Researcher: The surface this antibody Fv covers is a patch of strands and loops, edged by a helix, on a DUF3892 domain-containing protein from Kushneria.

Target: MHYRRVMATGCDPRGRITRLCNFSTGWVLVTATQAIREIETGRCQYYIQDDCGSSDLIVTRDREGCQLQVDPAGASRITLVNLLNC

Starting heavy (HC) and light (LC) chains: VH: QVQLQESGPGLVKPSETLSLTCTVSGGSISSGLRQWGWIRQPPGKGLEWIGSIVLGKLTLYNPSLKSRVTISVDTSKNQFSLKMNSMTAADTAVYYCARTGYHLSDSEESIEGNAFAYWGQGTLVTVSS VL: QSALTQPPSVSGAPGQRVAISCTGSSANIGLSSYVHWYQQLPRTAPKLLIYGNNKRPSGVPDRFSGSQSGTSASLVITGLQPEDEADYFCQSSDEALEYKVFGTGTKVTVL

Here is the predicted structure of the unmutated complex.
């Protein structure tokens, strides 16, 4: 399992996350679709981090499909849409 | 083909501020997810990452240098710059500017890279009293 | 900040195989899953040789290969040629702390 820090996000006009970005290691951008598959198969875990701590990303489902959200049990306080836009 | 060229003084006095500029040609500094970085190499020694700027505004700095380093962008000149305060003899080095490279995965659902694929020729900065 | 540890030098005859190790100098740096390699010919800027542990940019011969396991990585040169005489640097990063670190460098000598 690879742990991947999310440093920036992109979203659609409704605020649904469509892509995740990193600028420190070998991965740069993944689509939300790919990240969801990686989380669900146990290949990767994605997380955010701020001064308060870290939180994993989790997959939630609604009538429009899967989406990424911050695990509310995590210690960080920043939201995905308020990260830097990529 | 993207090309990078460092410019600035080759000699700096102790305690003064180094100011270097990297001029980019063959591509836009404001395009995409590319990182624009500064790396230095003391003569006969290894490489040290100083810092990078990405998306024209996010700066990432080597923690050991962060208190005295500023990296900035001038998009109208297609340039990015390094300022480093309080120079000492230990800061004598060749200073390189560089840009990361990346490629789209076969599935087109990811971009990988983040390694410095394009480098300037380097400029020697000597700190001497 | 610590540098990644590399042997100061390795050597081989033309046609032979050489390997260069790159080992984390602390637990945080050694936990990065991505290692890049640069070749630096005398008096020139570094050139990207391997990225993302084992991927070659366009134009890098397949006699250069990389691997990563645990807290260490390796660059292997097979079919060693005189033009491979250079310094080689690994580079990794701490994803959580967002900084990049280079190895101490290895001089490859072709005998």
């Amino acid at each position: 399992m690879h742990y991947r820090r999310v440093m920036a996000t992109g979203c659609d006009p409704r605020g649904r996350i469509t892509r995740l970005c990193n600028f420190s290691t070998g991965w740069v951008l993944v689509t939300a679709t790919q990240a969801i598959r990686e989380i669900e198969t146990g290949r990767c875990q994605y997380y955010i981090q701020d001064d308060c701590g870290s939180s994993d990303l989790i997959v939630t489902r609604d009538r429009e499909g899967c989406q990424l959200q911050v695990d509310p049990a995590g210690a960080s306080r920043i939201t995905l849409v308020n990260l830097l836009n990529c | 083909q993207v090309q990078l060229q460092e410019s600035g003084p080759g000699l700096v006095k102790p305690s003064e501020t180094l100011s270097l500029t990297c001029t980019v040609s063959g591509g836009s500094i404001s395009s995409g997810l590319r990182q624009w970085g500064w790396i230095r190499q003391p003569p006969g020694k290894g490489l040290e990452w100083i810092g990078s700027i990405v998306l024209g505004k996010l700066t990432l700095y080597n923690p050991s240098l962060k208190s005295r380093v500023t990296i900035s962008v001038d998009t109208s000149k297609n340039q990015f710059s390094l300022k480093m305060n309080s120079m000492t003899a230990a800061d004598t080095a060749v200073y390189y500017c560089a840009r990361t490279g990346y490629h789209l995965s076969d599935s087109e659902e990811s971009i990988e890279g983040n390694a410095f694929a394009y480098w300037g020729q380097g400029t020697l900065v000597t700190v001497s009293s | 900040q610590s540098a990644l540890t590399q042997p100061p030098s390795v050597s081989g005859a033309p046609g032979q195989r050489v390997a260069i190790s790159c080992t984390g100098s602390s637990a945080n740096i050694g936990l990065s899953s991505y290692v890049h390699w640069y070749q630096q010919l005398p008096r020139t800027a570094p050139k990207l040789l391997i990225y993302g542990n084992n991927k070659r940019p366009s134009g890098v011969p397949d006699r250069f290969s990389g691997s990563q396991s645990g807290t260490s990585a390796s660059l292997v040169i097979t079919g060693l040629q005189p033009e491979d005489e250079a310094d080689y640097f690994c580079q990794s990063s701490d994803e959580a702390l967002e900084y990049k670190v280079f190895g101490t460098g290895t001089k490859v000598t072709v005998l």

Modeller: Every structure and binding verdict here comes from computation, not experiment. Numbering is sequential along each chain. Initially, HC CDR-H1 and CDR-H2 surround target F23, CDR-H3 follows target T25 through T31, and the LC reaches target R4 and R5.

Researcher: What about HC L to W at position 58 and E to Y at position 109?

Modeller: The variant is a poorer predicted binder. HC L58 normally rests against target F23 and L84, while HC E109 forms a salt bridge with target R37. With both aromatics, no reliable pose emerges, so the cause is unclear.

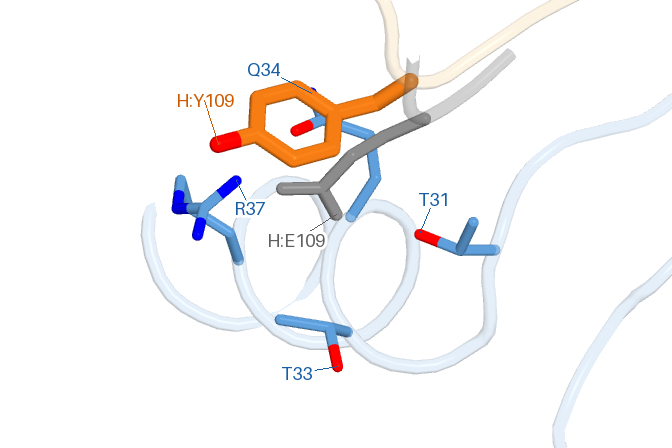
HC E to Y at position 109 near target T31, Q34 and R37, with old side chains gray, new ones orange and target residues blue. Each close-up shows one of several predicted models, with close polar atoms joined by dashes; the text counts only contacts that most of the models share.

Researcher: And HC L to Y at position 55, E to S at position 109 and S to G at position 110?

Modeller: The calculation disfavors them. HC Y55 loses leucine's contacts with target F23 and L84, HC S109 gives up the salt bridge, and HC G110 only grazes target V30. Reduced hydrophobic packing may contribute.

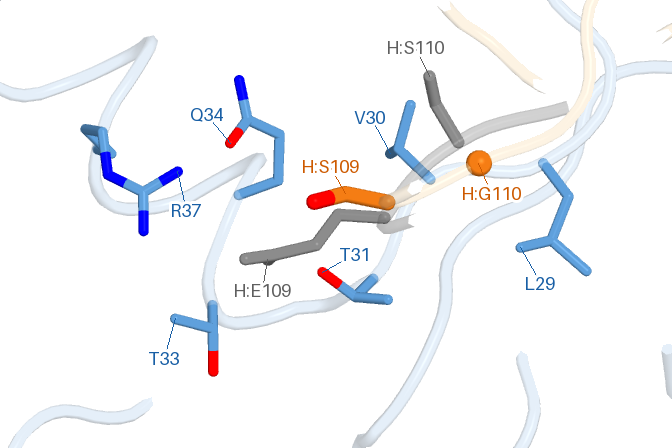
HC E to S at position 109 and S to G at position 110, near target V30, T31 and R37.

Researcher: Take HC V to L at position 54, E to W at position 109 and G to N at position 113.

Modeller: That makes a far poorer predicted binder. In the baseline, HC V54 touches target F23 and HC G113 hydrogen-bonds to target G26, backbone to backbone. All three replacements add bulk, but the pose is too uncertain to establish crowding.

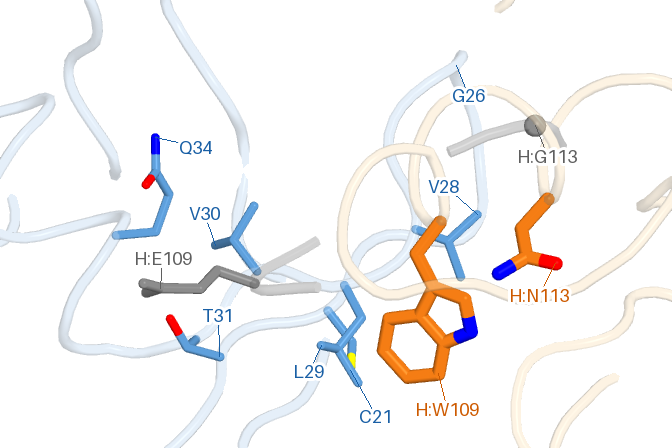
HC E to W at position 109 and G to N at position 113, overlaid on the baseline pose near target G26 and Q34.

Researcher: How about HC K to R at position 57 and A to S at position 115, with LC S to D at position 32?

Modeller: This is a better predicted binder and becomes the baseline. LC S32 had no stable contact, whereas aspartate forms a salt bridge with target R4, hydrogen-bonds to target H2 and the G26 backbone, and touches W27. HC R57 still meets target L84, and HC position 115 makes no lasting contact. An acid beside an arginine is the likeliest explanation, though it isn't isolated.

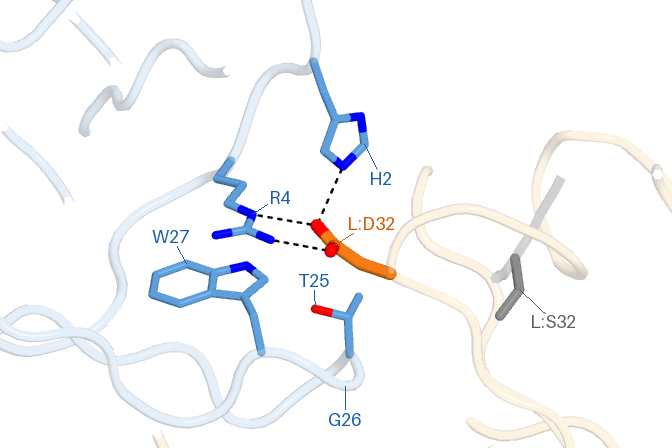
LC S to D at position 32 near target H2, R4 and W27, with the old binder overlaid on the new pose.

Researcher: What follows from HC L to I at position 55 and LC D to W at position 32?

Modeller: The pair is strongly disfavored by the calculation. LC W32 keeps none of aspartate's contacts, and HC I55 leaves target F23 and L84. Isoleucine branches nearer the backbone than leucine, so shape may matter alongside the lost charge.

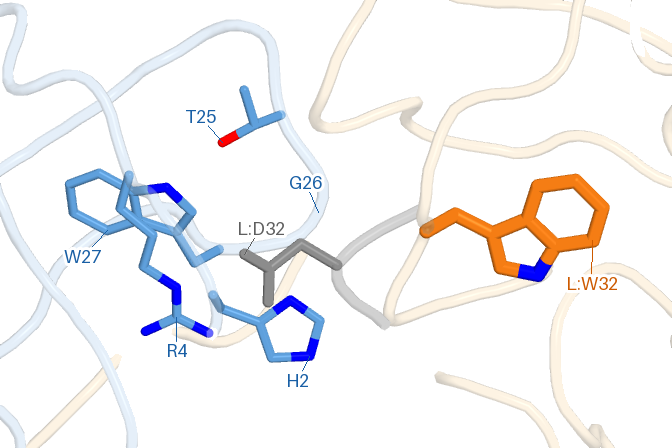
LC D to W at position 32 near target H2, R4 and W27.

Researcher: Consider HC V to W at position 54 and N to Y at position 114, plus LC D to L at position 32.

Modeller: The result is a poorer predicted binder. HC W54 adds contacts with target A8 and C21, but HC L33 and L55 lose target F23. HC Y114 drops the hydrogen bond to target T25, and LC L32 exchanges its polar network for packing on target Y3. The new packing apparently cannot compensate.

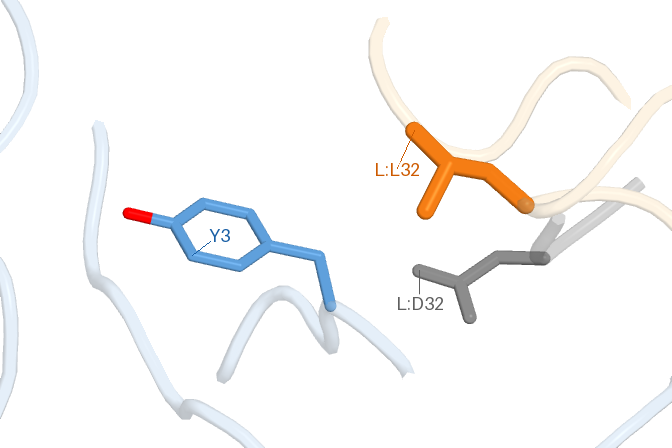
LC D to L at position 32 near target Y3, with the old binder overlaid on the new pose.

Researcher: And HC L to F at position 33 and R to H at position 57, with LC D to H at position 32?

Modeller: The calculation strongly disfavors this variant. HC F33 touches target V28 and L29 but misses F23, and HC H57 loses target L84. LC H32, lacking a negative charge, forfeits the salt bridge to target R4.

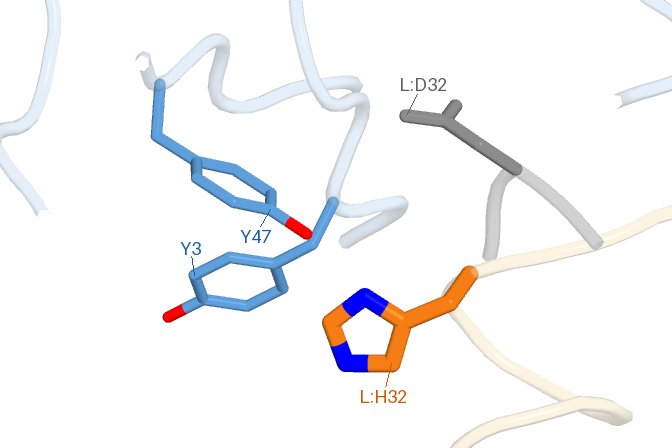
LC D to H at position 32 near target Y3 and Y47, with the old binder overlaid on the new pose.

Researcher: What of LC L to P at position 31 and A to I at position 96?

Modeller: Predicted binding is about unchanged, and the baseline stays. Proline rests on target H2 as leucine does, and LC position 96 has no persistent contact either way.

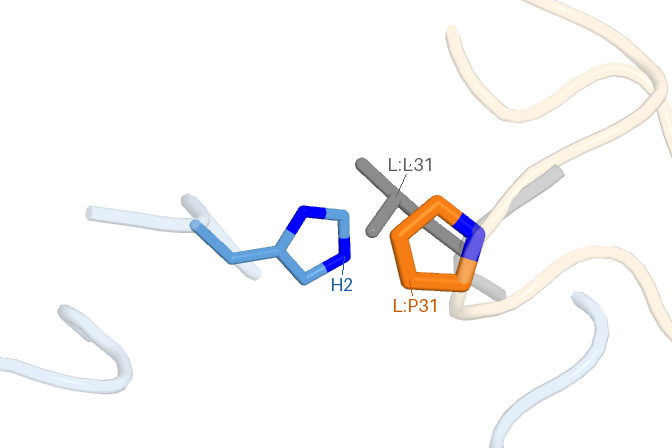
LC L to P at position 31 beside target H2.

Researcher: Suppose LC A to I at position 96 comes with LC S to N at position 33 and HC H to Y at position 103.

Modeller: The calculation favors that, so all three enter the baseline. LC N33 merely brushes target T25, the other two make no stable contact, and LC S93 loses its hydrogen bond to target S24. The contacts don't explain the gain.

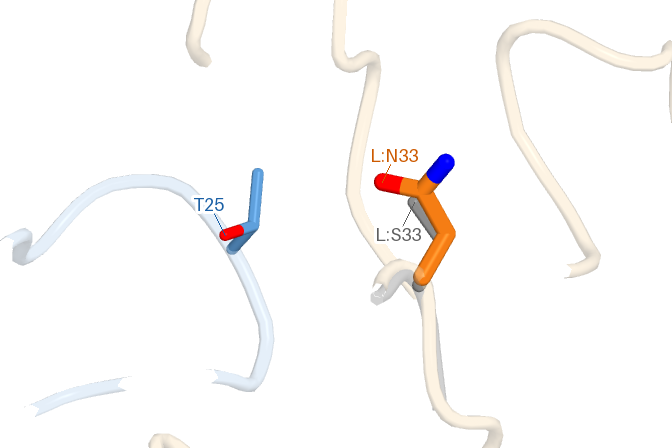
LC S to N at position 33 beside target T25.

Researcher: What about HC L to I at position 33 and I to F at position 111, with LC E to L at position 98?

Modeller: Together they give a much poorer predicted binder. HC I33 retains its packing and adds target C86. However, HC F111 loses both packing and backbone hydrogen bonds with target V28 and L29, suggesting a ring disrupts pairing along that strand. LC L98 also surrenders the salt bridge to target R5.

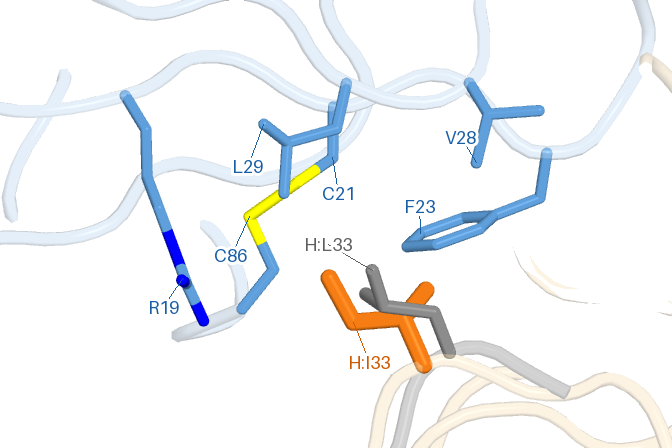
HC L to I at position 33 among target F23, V28, L29 and C86.

Researcher: And HC L to F at position 58 with E to L at position 109?

Modeller: They are disfavored by the calculation. HC F58 keeps target F23 and L84 and adds M7, while HC L109 trades the salt bridge with target R37 for packing on Q34. Extra contacts evidently need not mean better fit.

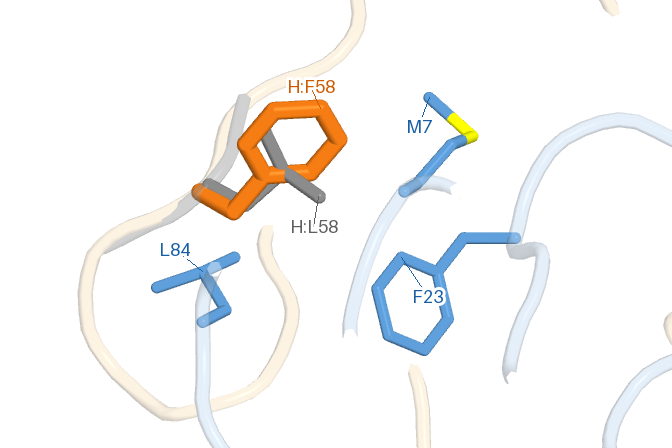
HC L to F at position 58 near target M7, F23 and L84.

Researcher: How do HC G to L at position 113 and LC L to I at position 31 fare?

Modeller: The variant is a far poorer predicted binder. HC L113 touches target V28 but loses the backbone bond to G26, and nearby HC I111 loses its bond to target V28. LC I31 leaves target H2. Glycine's lack of a side chain probably lets CDR-H3 lie close to the target.

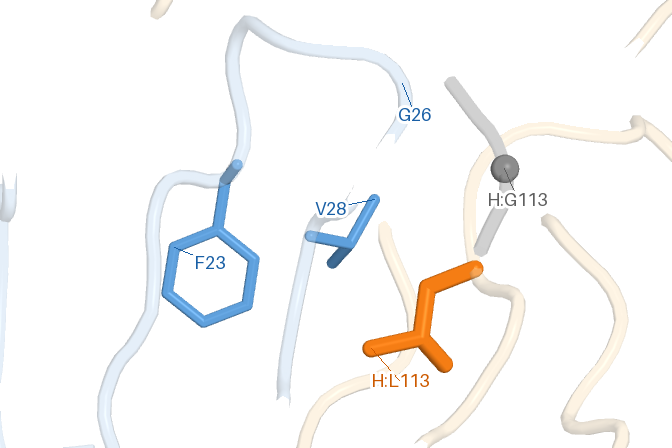
HC G to L at position 113 near target F23, G26 and V28.

Researcher: Take HC L to I at position 58, with LC Y to D at position 34 and E to H at position 98.

Modeller: These are heavily disfavored by the calculation. HC I58 keeps leucine's partners, but LC D34 loses tyrosine's contact with target G26. LC H98 hydrogen-bonds to target S24 yet loses the R5 salt bridge, and the HC bridge to target R37 disappears too. Weaker charge pairing may contribute.

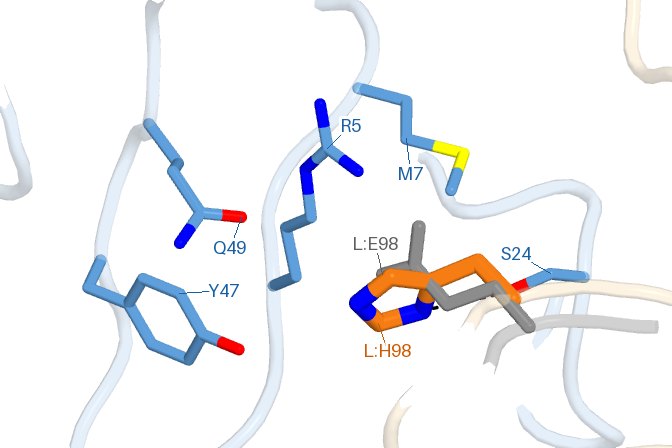
LC E to H at position 98 near target R5, M7 and S24.

Researcher: What about HC R to G at position 57 and S to D at position 110, plus LC E to Y at position 98?

Modeller: A much poorer predicted binder results, and the pose shifts. HC G57 loses target L84, HC D110 loses target V30, and LC Y98 leaves target R5 for M7. With the binder displaced, individual effects are hard to separate.

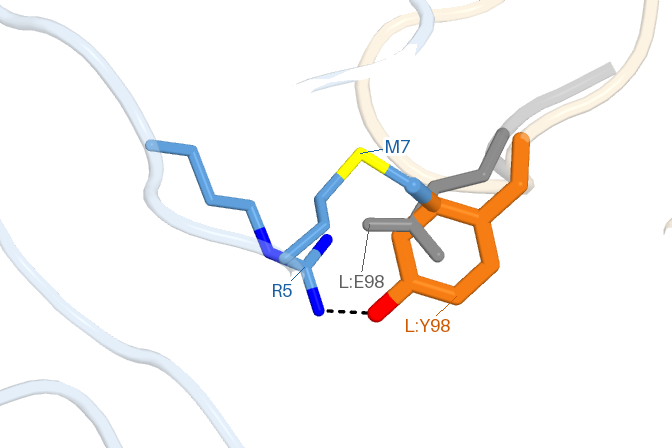
LC E to Y at position 98 near target R5 and M7, with the old binder overlaid on the new pose.

Researcher: And HC E to N at position 109 with S to N at position 110?

Modeller: The calculation rates them level with the baseline, which stands. The salt bridge to target R37 goes, but HC N110 keeps target V30, adds Q34 and hydrogen-bonds to the T31 backbone. That bridge seems dispensable, perhaps because these contacts compensate.

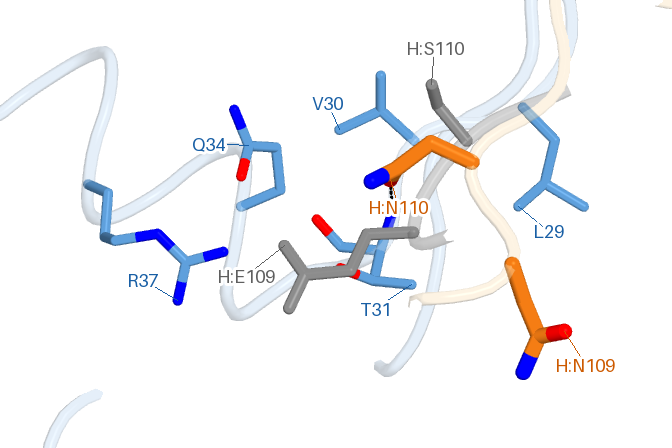
HC E to N at position 109 and S to N at position 110, near target V30, T31, Q34 and R37.

Researcher: Consider HC G to E at position 101 and LC N to S at position 33.

Modeller: This is a better predicted binder, and the baseline takes both replacements. Restoring serine removes a faint touch on target T25, and HC position 101 has no lasting contact before or after. Any benefit may be indirect, since the contacts don't account for it.

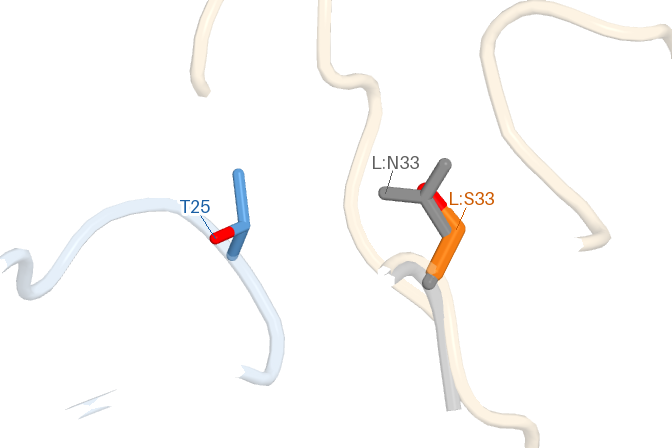
LC N to S at position 33 beside target T25.

Researcher: What of HC V to A at position 54 and L to I at position 58, with LC D to R at position 32?

Modeller: The calculation strongly disfavors them. Both HC residues still touch target F23, but LC R32 only skims target H2 and loses aspartate's network. A positive charge near target R4 is plausibly repelled.

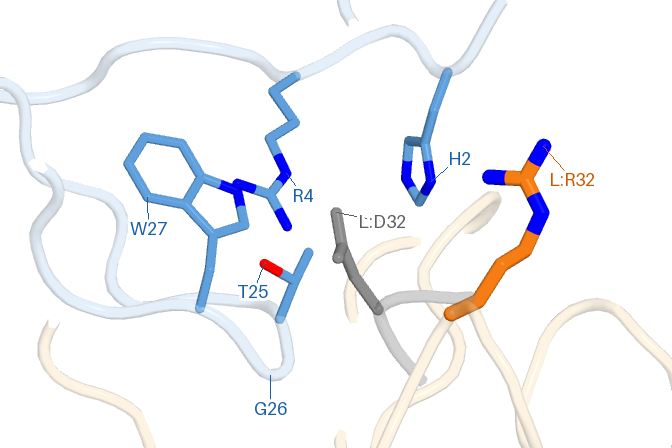
LC D to R at position 32 near target H2, R4 and W27.

Researcher: And HC E to P at position 108, with LC S to N at position 33 and Y to G at position 34?

Modeller: Predicted binding hardly moves, so the baseline remains. HC position 108 makes no stable contact either way. LC G34 loses target G26, LC N33 brushes target T25 and G26, and HC E109 regains hydrogen bonds to target T31. The tyrosine appears replaceable in this setting.

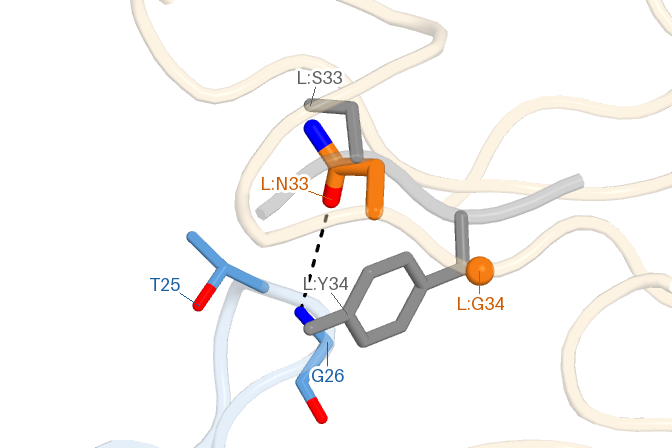
LC S to N at position 33 and Y to G at position 34, near target T25 and G26.

Researcher: Which design comes out best?

Modeller: The current baseline, a far better predicted binder than the start, with a confidently modelled interface. It carries HC R57, E101, Y103 and S115, and LC D32 and I96.

Final sequences: VH: QVQLQESGPGLVKPSETLSLTCTVSGGSISSGLRQWGWIRQPPGKGLEWIGSIVLGRLTLYNPSLKSRVTISVDTSKNQFSLKMNSMTAADTAVYYCARTEYYLSDSEESIEGNSFAYWGQGTLVTVSS VL: QSALTQPPSVSGAPGQRVAISCTGSSANIGLDSYVHWYQQLPRTAPKLLIYGNNKRPSGVPDRFSGSQSGTSASLVITGLQPEDEADYFCQSSDEILEYKVFGTGTKVTVL

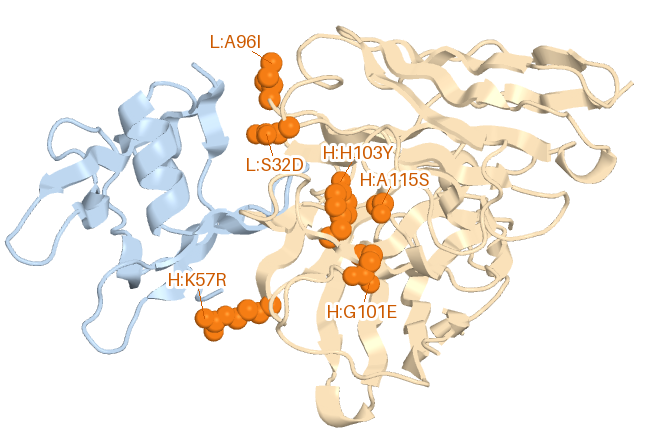
The final complex, with the target pale blue, the binder pale orange and side chains differing from the start as orange spheres.

Researcher: What does this target want from a binder?

Modeller: The predictions favor aliphatic side chains around target F23 and L84, supplied by HC L33, V54, L55 and L58, with a long side chain at HC position 57. They favor HC I111, G113 and N114 hydrogen-bonding to the backbone from target T25 to L29, and acids at LC positions 32 and 98 facing target R4 and R5. HC positions 109 and 110 tolerate paired asparagines. Since replacements came in groups, the warnings are inferences: avoid removing those LC acids, enlarging HC G113, or putting aromatics into the aliphatic cluster or at HC position 111.